# Nanobody design against a halobacterial output domain-containing protein

The target is a halobacterial output domain-containing protein from Natrialbaceae.

Target sequence: MHPALATALDRIAARKGCAPTALPPLYEAVDPEALAAVLESNPDVTVRFEYAGYRVVLGPGPDEVGVIDSRG

Starting nanobody, numbered sequentially along the chain: QVQLVESGGGLVQAGGSLRLSCAASGFTTPIEVTYWYRQAPGKEREWVAAIDMGSGSTRYADSVKGRFTISRDNAKNTVYLQMNSLKPEDTAVYYCNVDIAGRGGFTASYWGQGTQVTVSA

The predicted pose of the binder on its target:
């Protein structure tokens, strides 16, 4: 799993007060391999998606991770 | 390899005009939306304008309405920002940004390297 994506999942689990294994299956929201390939292909790319009631924003670069409560 | 290249920046006196270009290359999936952003020294990057590449619908930040016009030339894969009645507060690096719907449930956004616009009093 791409490190930025793993960081996002950890933050979401922490905000929900649950173990990461209690989160909805990630593959039902995104293709994590396709997402990682895009993040790795260009240093200036960002990726965003909706997951578990949050907007997740990754990039540019492996250390940039945003988790924003949707309408929340 | 995807690229966005901004050009057309420079030094201009207040009241003057510049036309910025954003040339896109290497995209295998159509660009859905093109944006212009700008960032002044010591400030956060701010949105300026957007154009929907399908419908041609445009939107502008209040600070530039009536002065800036975003447009496109689909044959050249290029989006323009016509900037009229420039003010010193328009001084910034201007960035082109595009949204592409990714295969796999996410949106990918690509950024250009930026072009400097300097407006002298």
């Amino acid at each position: 799993m791409h490190p930025a994506l793993a960081t996002a999942l950890d933050r979401i689990a922490a905000r929900k007060g649950c173990a990461p294994t209690a989160l909805p299956p990630l593959y039902e929201a995104v293709d994590p391999e396709a997402l990682a390939a895009v993040l790795e292909s260009n240093p200036d790319v960002t990726v965003r998606f909706e997951y578990a009631g949050y907007r997740v924003v990754l990039g540019p670069g492996p250390d940039e991770v945003g988790v924003i409560d949707s309408r929340g | 390899q995807v690229q966005l290249v901004e050009s057309g920046g420079g030094l201009v006196q207040a009241g003057g005009s510049l036309r910025l270009s954003c040339a896109a290359s290497g995209f295998t999936t159509p660009i859905e939306v093109t944006y212009w952003y700008r960032q002044a020294p010591g400030k956060e990057r701010e949105w300026v304008a957007a154009i929907d590449m399908g419908s041609g619908s445009t939107r502008y930040a209040d600070s530039v309405k009536g002065r800036f016009t975003i447009s496109r030339d689909n044959a050249k894969n290029t989006v323009y920002l016509q900037m009229n009645s420039l003010k010193p507060e328009d001084t910034a690096v201007y960035y082109c940004n595009v949204d592409i719907a990714g295969r796999g449930g996410f949106t990918a956004s690509y950024w250009g390297q930026g072009t400097q616009v300097t407006v002298s009093a």

All structures and binding effects here come from computer prediction, and none has been measured.

## Design 1: T107D

T107D, in the nanobody's CDR3, gives a large predicted loss against the starting design. T107 makes a backbone hydrogen bond with target strand residue R48 and lies against it, whereas the mutant has no reliable binding pose. Aspartate might seem a natural partner for arginine, but R48 already pairs with binder D99, and nonpolar packing probably matters more here.

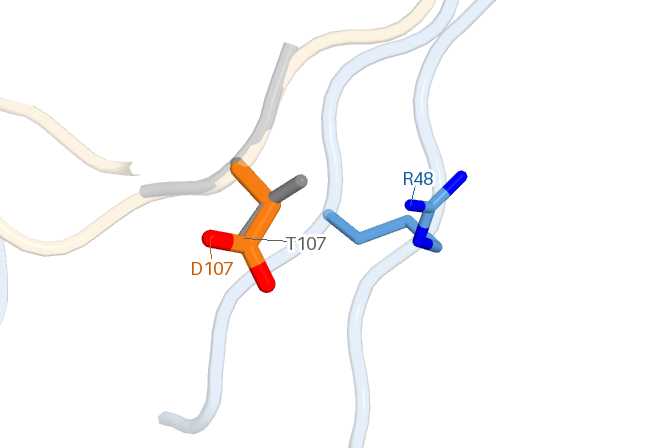
T107D beside target R48, with the old side chain in gray, the new one in orange and the target in blue. Throughout, dashed lines are the polar contacts of just the one model drawn; some don't hold up in repeat predictions, and the text doesn't count them.

## Design 2: F106Y

With F106Y, the nanobody is predicted to bind more weakly than the starting design. F106 sits in a hydrophobic patch formed by target helix residues A34, L35 and V38 and strand residues V47 and F49. Tyrosine keeps most of this, trading F49 for V30, but its hydroxyl is probably unwelcome in such nonpolar surroundings.

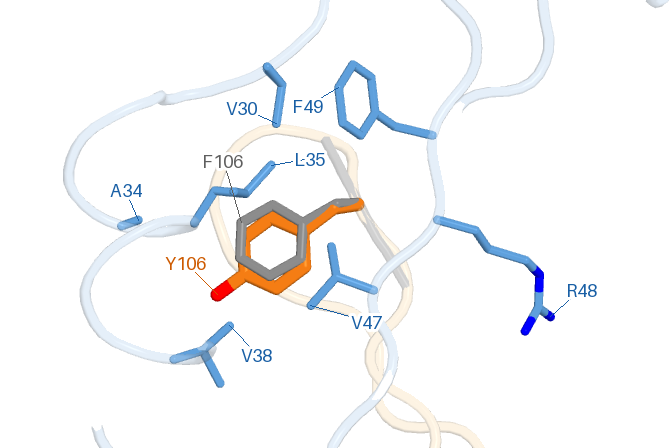
F106Y with target V30, A34, L35, V38, V47 and F49.

## Design 3: F106Q

The predicted effect of F106Q is strongly negative, and the starting design remains the current lead. The mutant cannot be placed on the target with confidence. A polar amide is likely a poor substitute for the ring that covers the hydrophobic patch.

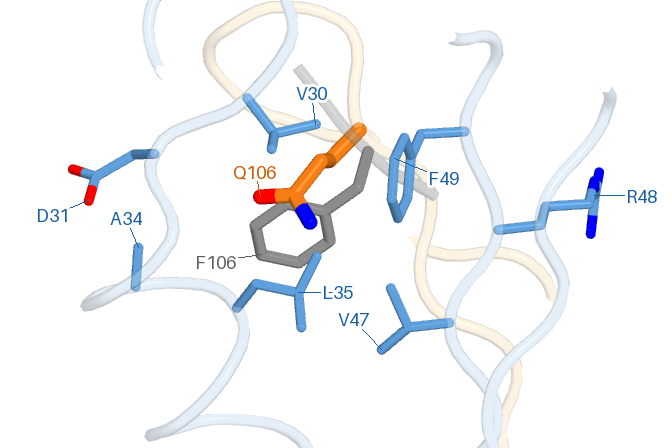
F106Q overlaid on the earlier design's pose, near target L35, V47 and F49.

## Design 4: I100V, T107I and S109N

Together, the CDR3 mutations I100V, T107I and S109N bring a predicted gain, and this design becomes the current lead. Binder position 100 has no persistent target contact before or after. I107 keeps the backbone bond and packing with target R48, and may suit the hydrocarbon part of that arginine better than threonine does. N109 retains the backbone bond to target T46 but lacks serine's hydrogen bond to R48. This design alone cannot show which mutation helps.

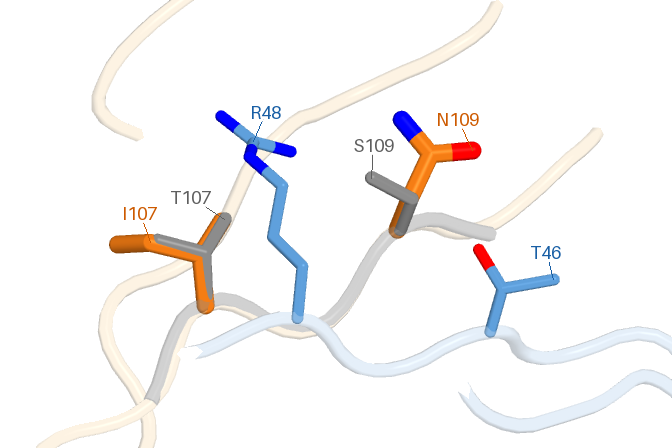
T107I and S109N beside target T46 and R48.

## Design 5: N109L

N109L is expected to reduce affinity sharply relative to the current lead. N109 bonds to target T46 through its backbone, which leucine could in principle also do, yet no dependable pose emerges. This spot along the target strand may prefer a small polar side chain, like serine or asparagine.

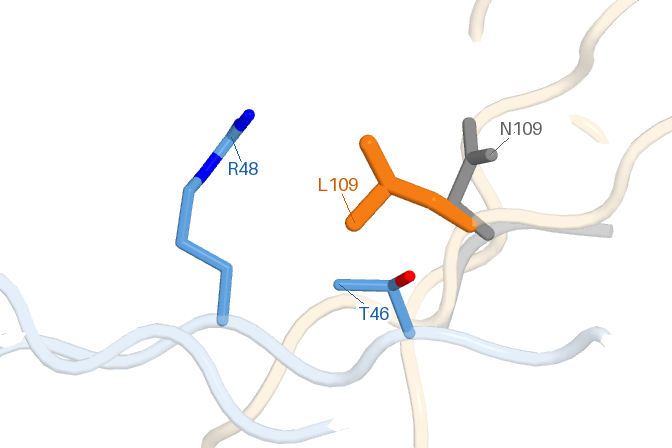
N109L near target T46 and R48.

## Design 6: R103F, F106V and I107W

The combination of R103F, F106V and I107W is expected to be a much weaker binder. In the current lead, R103 only grazes target D31 and A34, F106 fills the hydrophobic patch, and I107 rests on R48. The mutant's placement is uncertain. Valine may be too short for the patch, or tryptophan too bulky beside R48, but the effects cannot be separated.

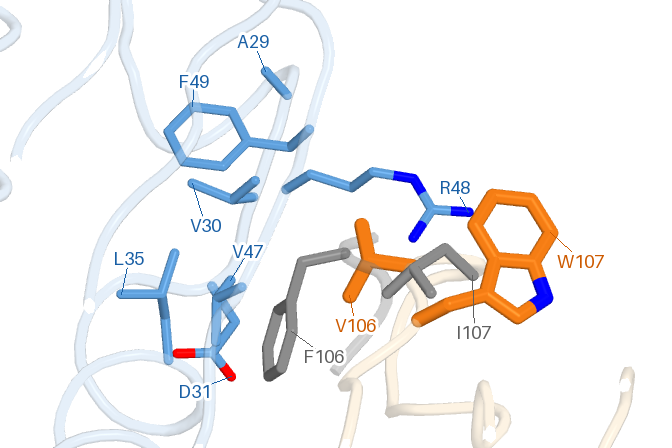
F106V and I107W overlaid on the earlier design's pose, near target L35, V47, R48 and F49.

## Design 7: P30R

P30R, in the nanobody's CDR1, is expected to enhance affinity and is carried into the current lead. Neither proline nor arginine makes a lasting contact with the target, so the contacts do not explain the result. A change in loop flexibility or long-range attraction to this acidic target is possible.

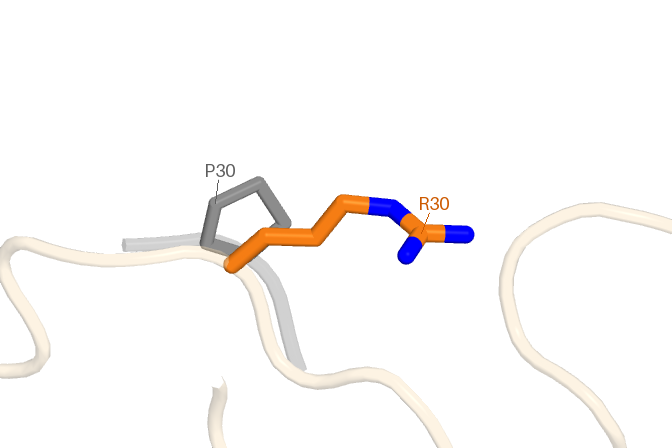
P30R, with no target residue close enough to show.

## Design 8: I107M

I107M leaves predicted binding essentially unchanged, so the current lead keeps isoleucine. Methionine preserves both the backbone bond and the packing with target R48. The position appears to accept a medium-sized nonpolar side chain, branched or not.

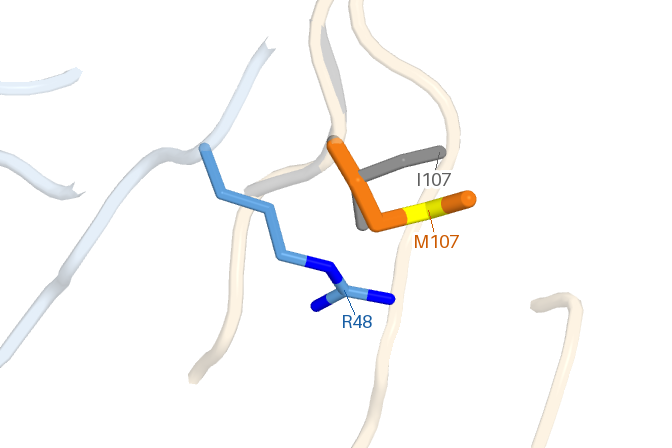
I107M beside target R48.

## Design 9: R103K, I107W and Y110N

Combining R103K, I107W and Y110N produces a large predicted loss. These mutations alter the light touch of R103 on target D31 and A34, the packing of I107 on R48, and the fit of Y110 against target loop residues N42 and V45. No convincing pose results. Tryptophan at 107 is shared with design 6, which makes it a suspect, but removing the Y110 ring could matter just as much.

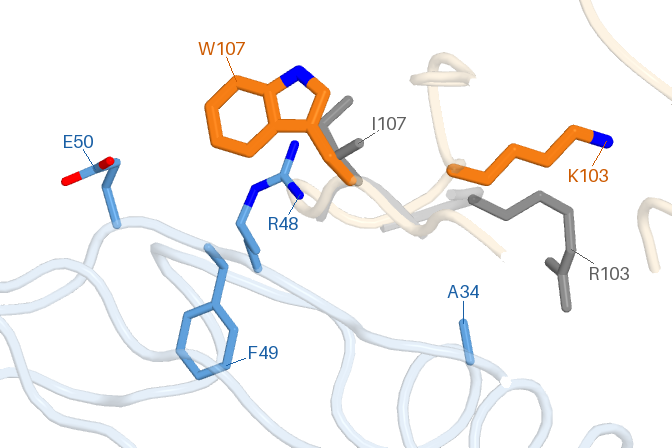
I107W and R103K with target A34, R48, F49 and E50.

## Design 10: N109S

Restoring serine with N109S is predicted to be about neutral, and the current lead retains N109. Both residues make the backbone bond to target T46, so either small polar side chain seems adequate. This suggests that the predicted gain in design 4 owes more to T107I, I100V or both.

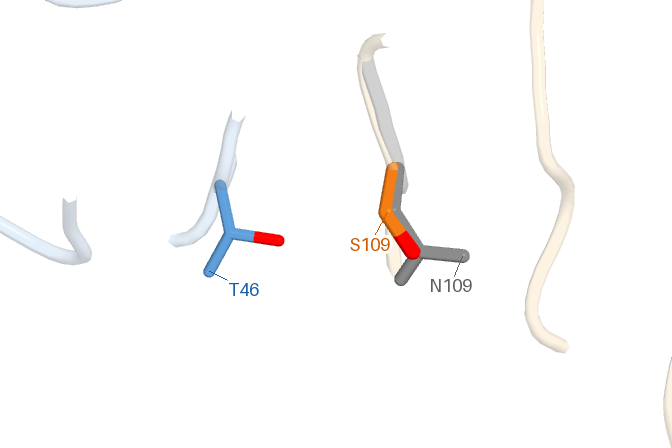
N109S beside target T46.

## Design 11: G105T, F106L and Y110F

G105T, F106L and Y110F together are predicted to bind about as tightly as the current lead, and are not carried forward. Where G105 only brushes target A29, V30 and F49, threonine lies against target E50 and hydrogen-bonds to its backbone. L106 keeps V47 and F49 and picks up V30, but leaves the helix residues A34, L35 and V38. F110 adds V38 to its contacts with N42 and V45.

Nearby, binder G104 loses its backbone bond to target D31, while binder R103 gains hydrogen bonds to the backbone of target Y27 and V30. The new contacts may offset the lost ones, so leucine at 106 is not shown to be harmless by itself.

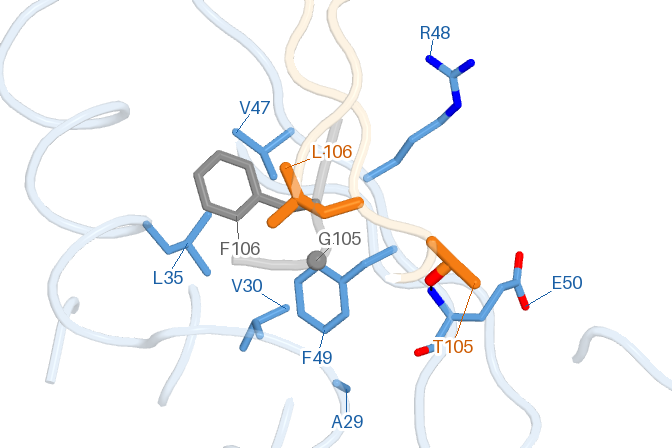
F106L and G105T with target V30, V47, F49 and E50.

## Design 12: I107T, A108E and N109S

The predicted effect of I107T, A108E and N109S is strongly negative. T107 and S109 keep the backbone bonds to target R48 and T46. A108 lightly touches target V38, V45, T46 and V47, whereas glutamate presses against V38. Placing a charge in this mostly nonpolar spot is a plausible cause. N109S is about neutral alone, but I107T may contribute by undoing part of design 4.

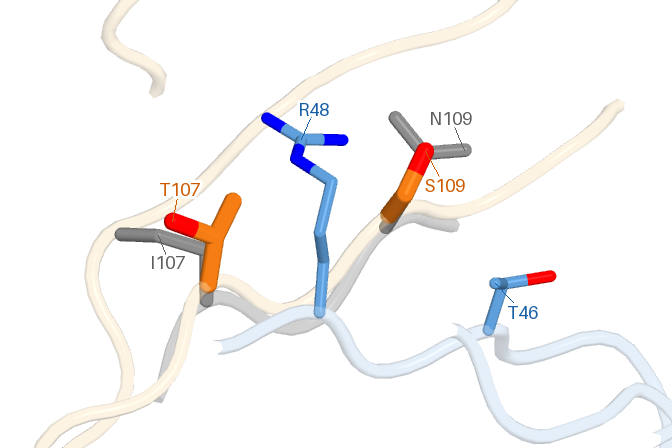
I107T and N109S beside target T46 and R48.

## Design 13: F106M

F106M is predicted to bind far more weakly than the current lead. Methionine keeps target L35 and V47 and reaches V30, but loses A34, V38 and F49. Binder G104 also gives up its backbone bond to target D31, which instead forms a salt bridge with binder R103. Being hydrophobic is apparently not enough here, and the flexible chain probably fills the patch less well than a flat ring.

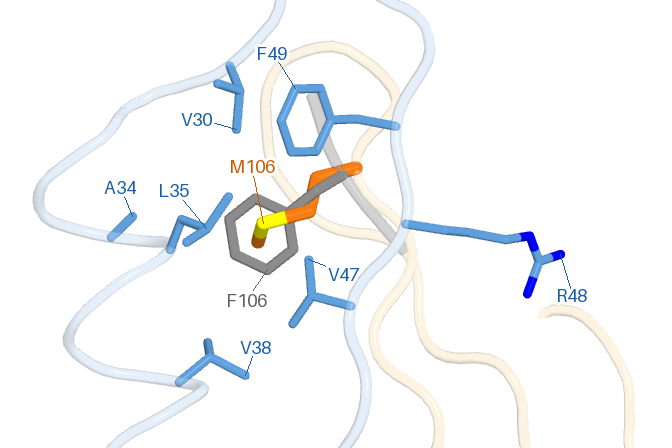
F106M with target V30, A34, L35, V38, V47 and F49.

## Design 14: V33E

The CDR1 mutation V33E yields a predicted gain and joins the current lead. Neither valine nor glutamate has a stable target contact, so any benefit is presumably indirect and the contacts leave it unexplained. Since this mutation adds negative charge while P30R adds positive charge, overall charge cannot readily account for both.

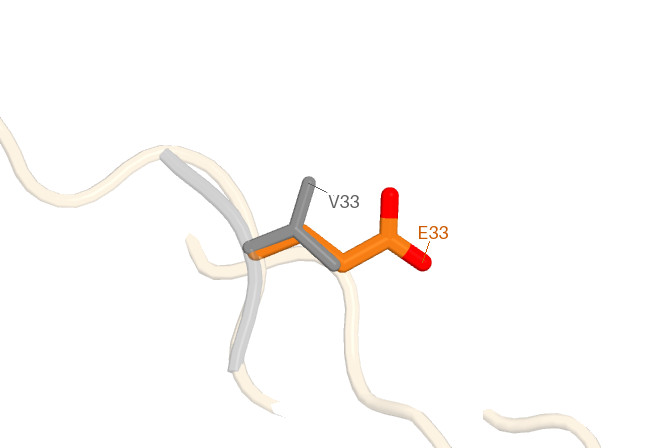
V33E, with no target residue near enough to draw.

## Design 15: G105L

G105L is expected to be a weaker binder than the current lead. Leucine replaces glycine's faint contacts with target A29, V30 and F49 with packing on A29, and the neighboring binder G104 loses its backbone bond to target D31. That bond also disappears with threonine in design 11, where other contacts may compensate. Glycine probably lets the loop adopt the shape needed to make it.

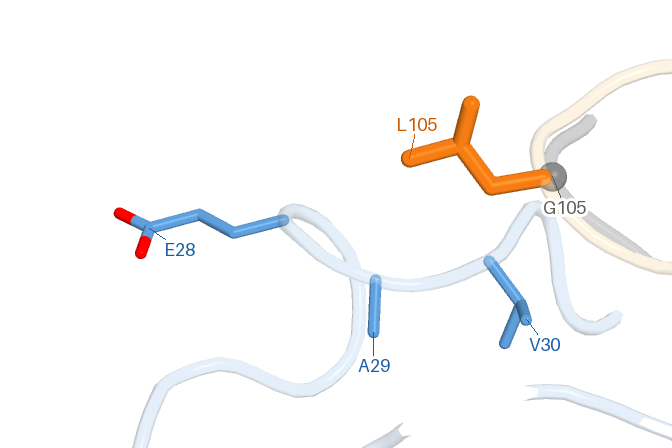
G105L near target E28, A29 and V30.

## Design 16: D99N

D99N, in CDR3, causes a large predicted loss and is not kept. D99 forms a salt bridge with target R48, while asparagine makes only marginal contact. The two side chains are nearly the same size, which points to the negative charge as the important feature.

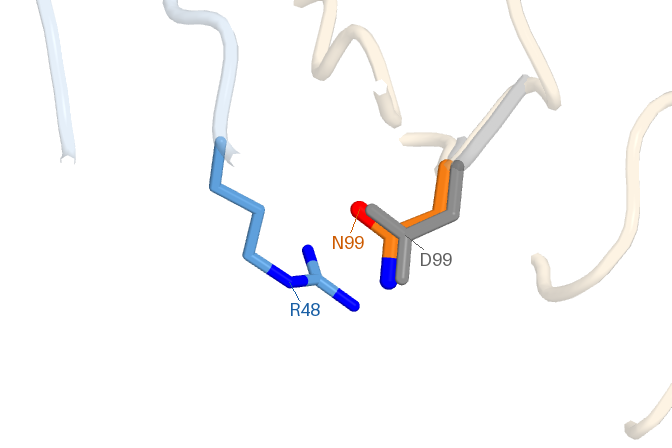
D99N beside target R48.

## Final design and target preferences

The best design overall is design 14, which carries P30R, V33E, I100V, T107I and S109N. It has a confidently modelled interface and is predicted to bind much more tightly than the starting nanobody.

Final sequence: QVQLVESGGGLVQAGGSLRLSCAASGFTTRIEETYWYRQAPGKEREWVAAIDMGSGSTRYADSVKGRFTISRDNAKNTVYLQMNSLKPEDTAVYYCNVDVAGRGGFIANYWGQGTQVTVSA

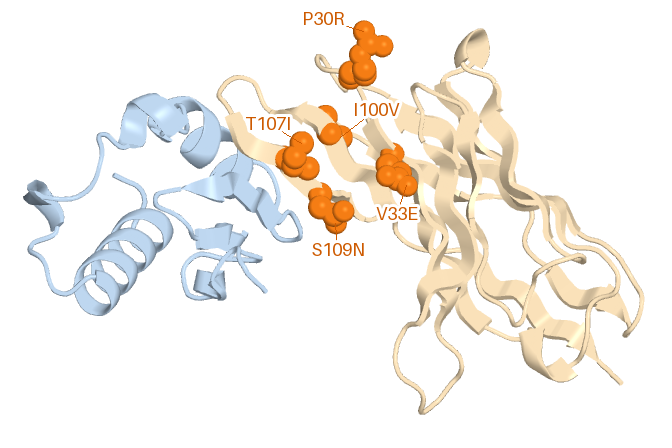
The final complex, with the target in pale blue, the nanobody in pale orange and the side chains that differ from the start as orange spheres.

CDR3 carries the modelled interface. The predictions favor phenylalanine at binder position 106, against target A34, L35, V38 and V47, and a negative charge at 99 to pair with target R48. Along the target strand, they favor isoleucine or methionine at 107 and asparagine or serine at 109, with backbone bonds to R48 and T46. They also support keeping glycine at 105 beside the bond from binder G104 to target D31, and, less certainly, alanine at 108 and an aromatic ring at 110 against target N42 and V45. In CDR1, R30 and E33 are favored despite having no steady contact.

The predictions argue against tyrosine, glutamine or methionine at 106, aspartate at 107, leucine at 105 or 109, and removing the charge at 99. Valine at 106, tryptophan at 107, glutamate at 108 and asparagine at 110 are also best treated with caution, although each is tested only in combination.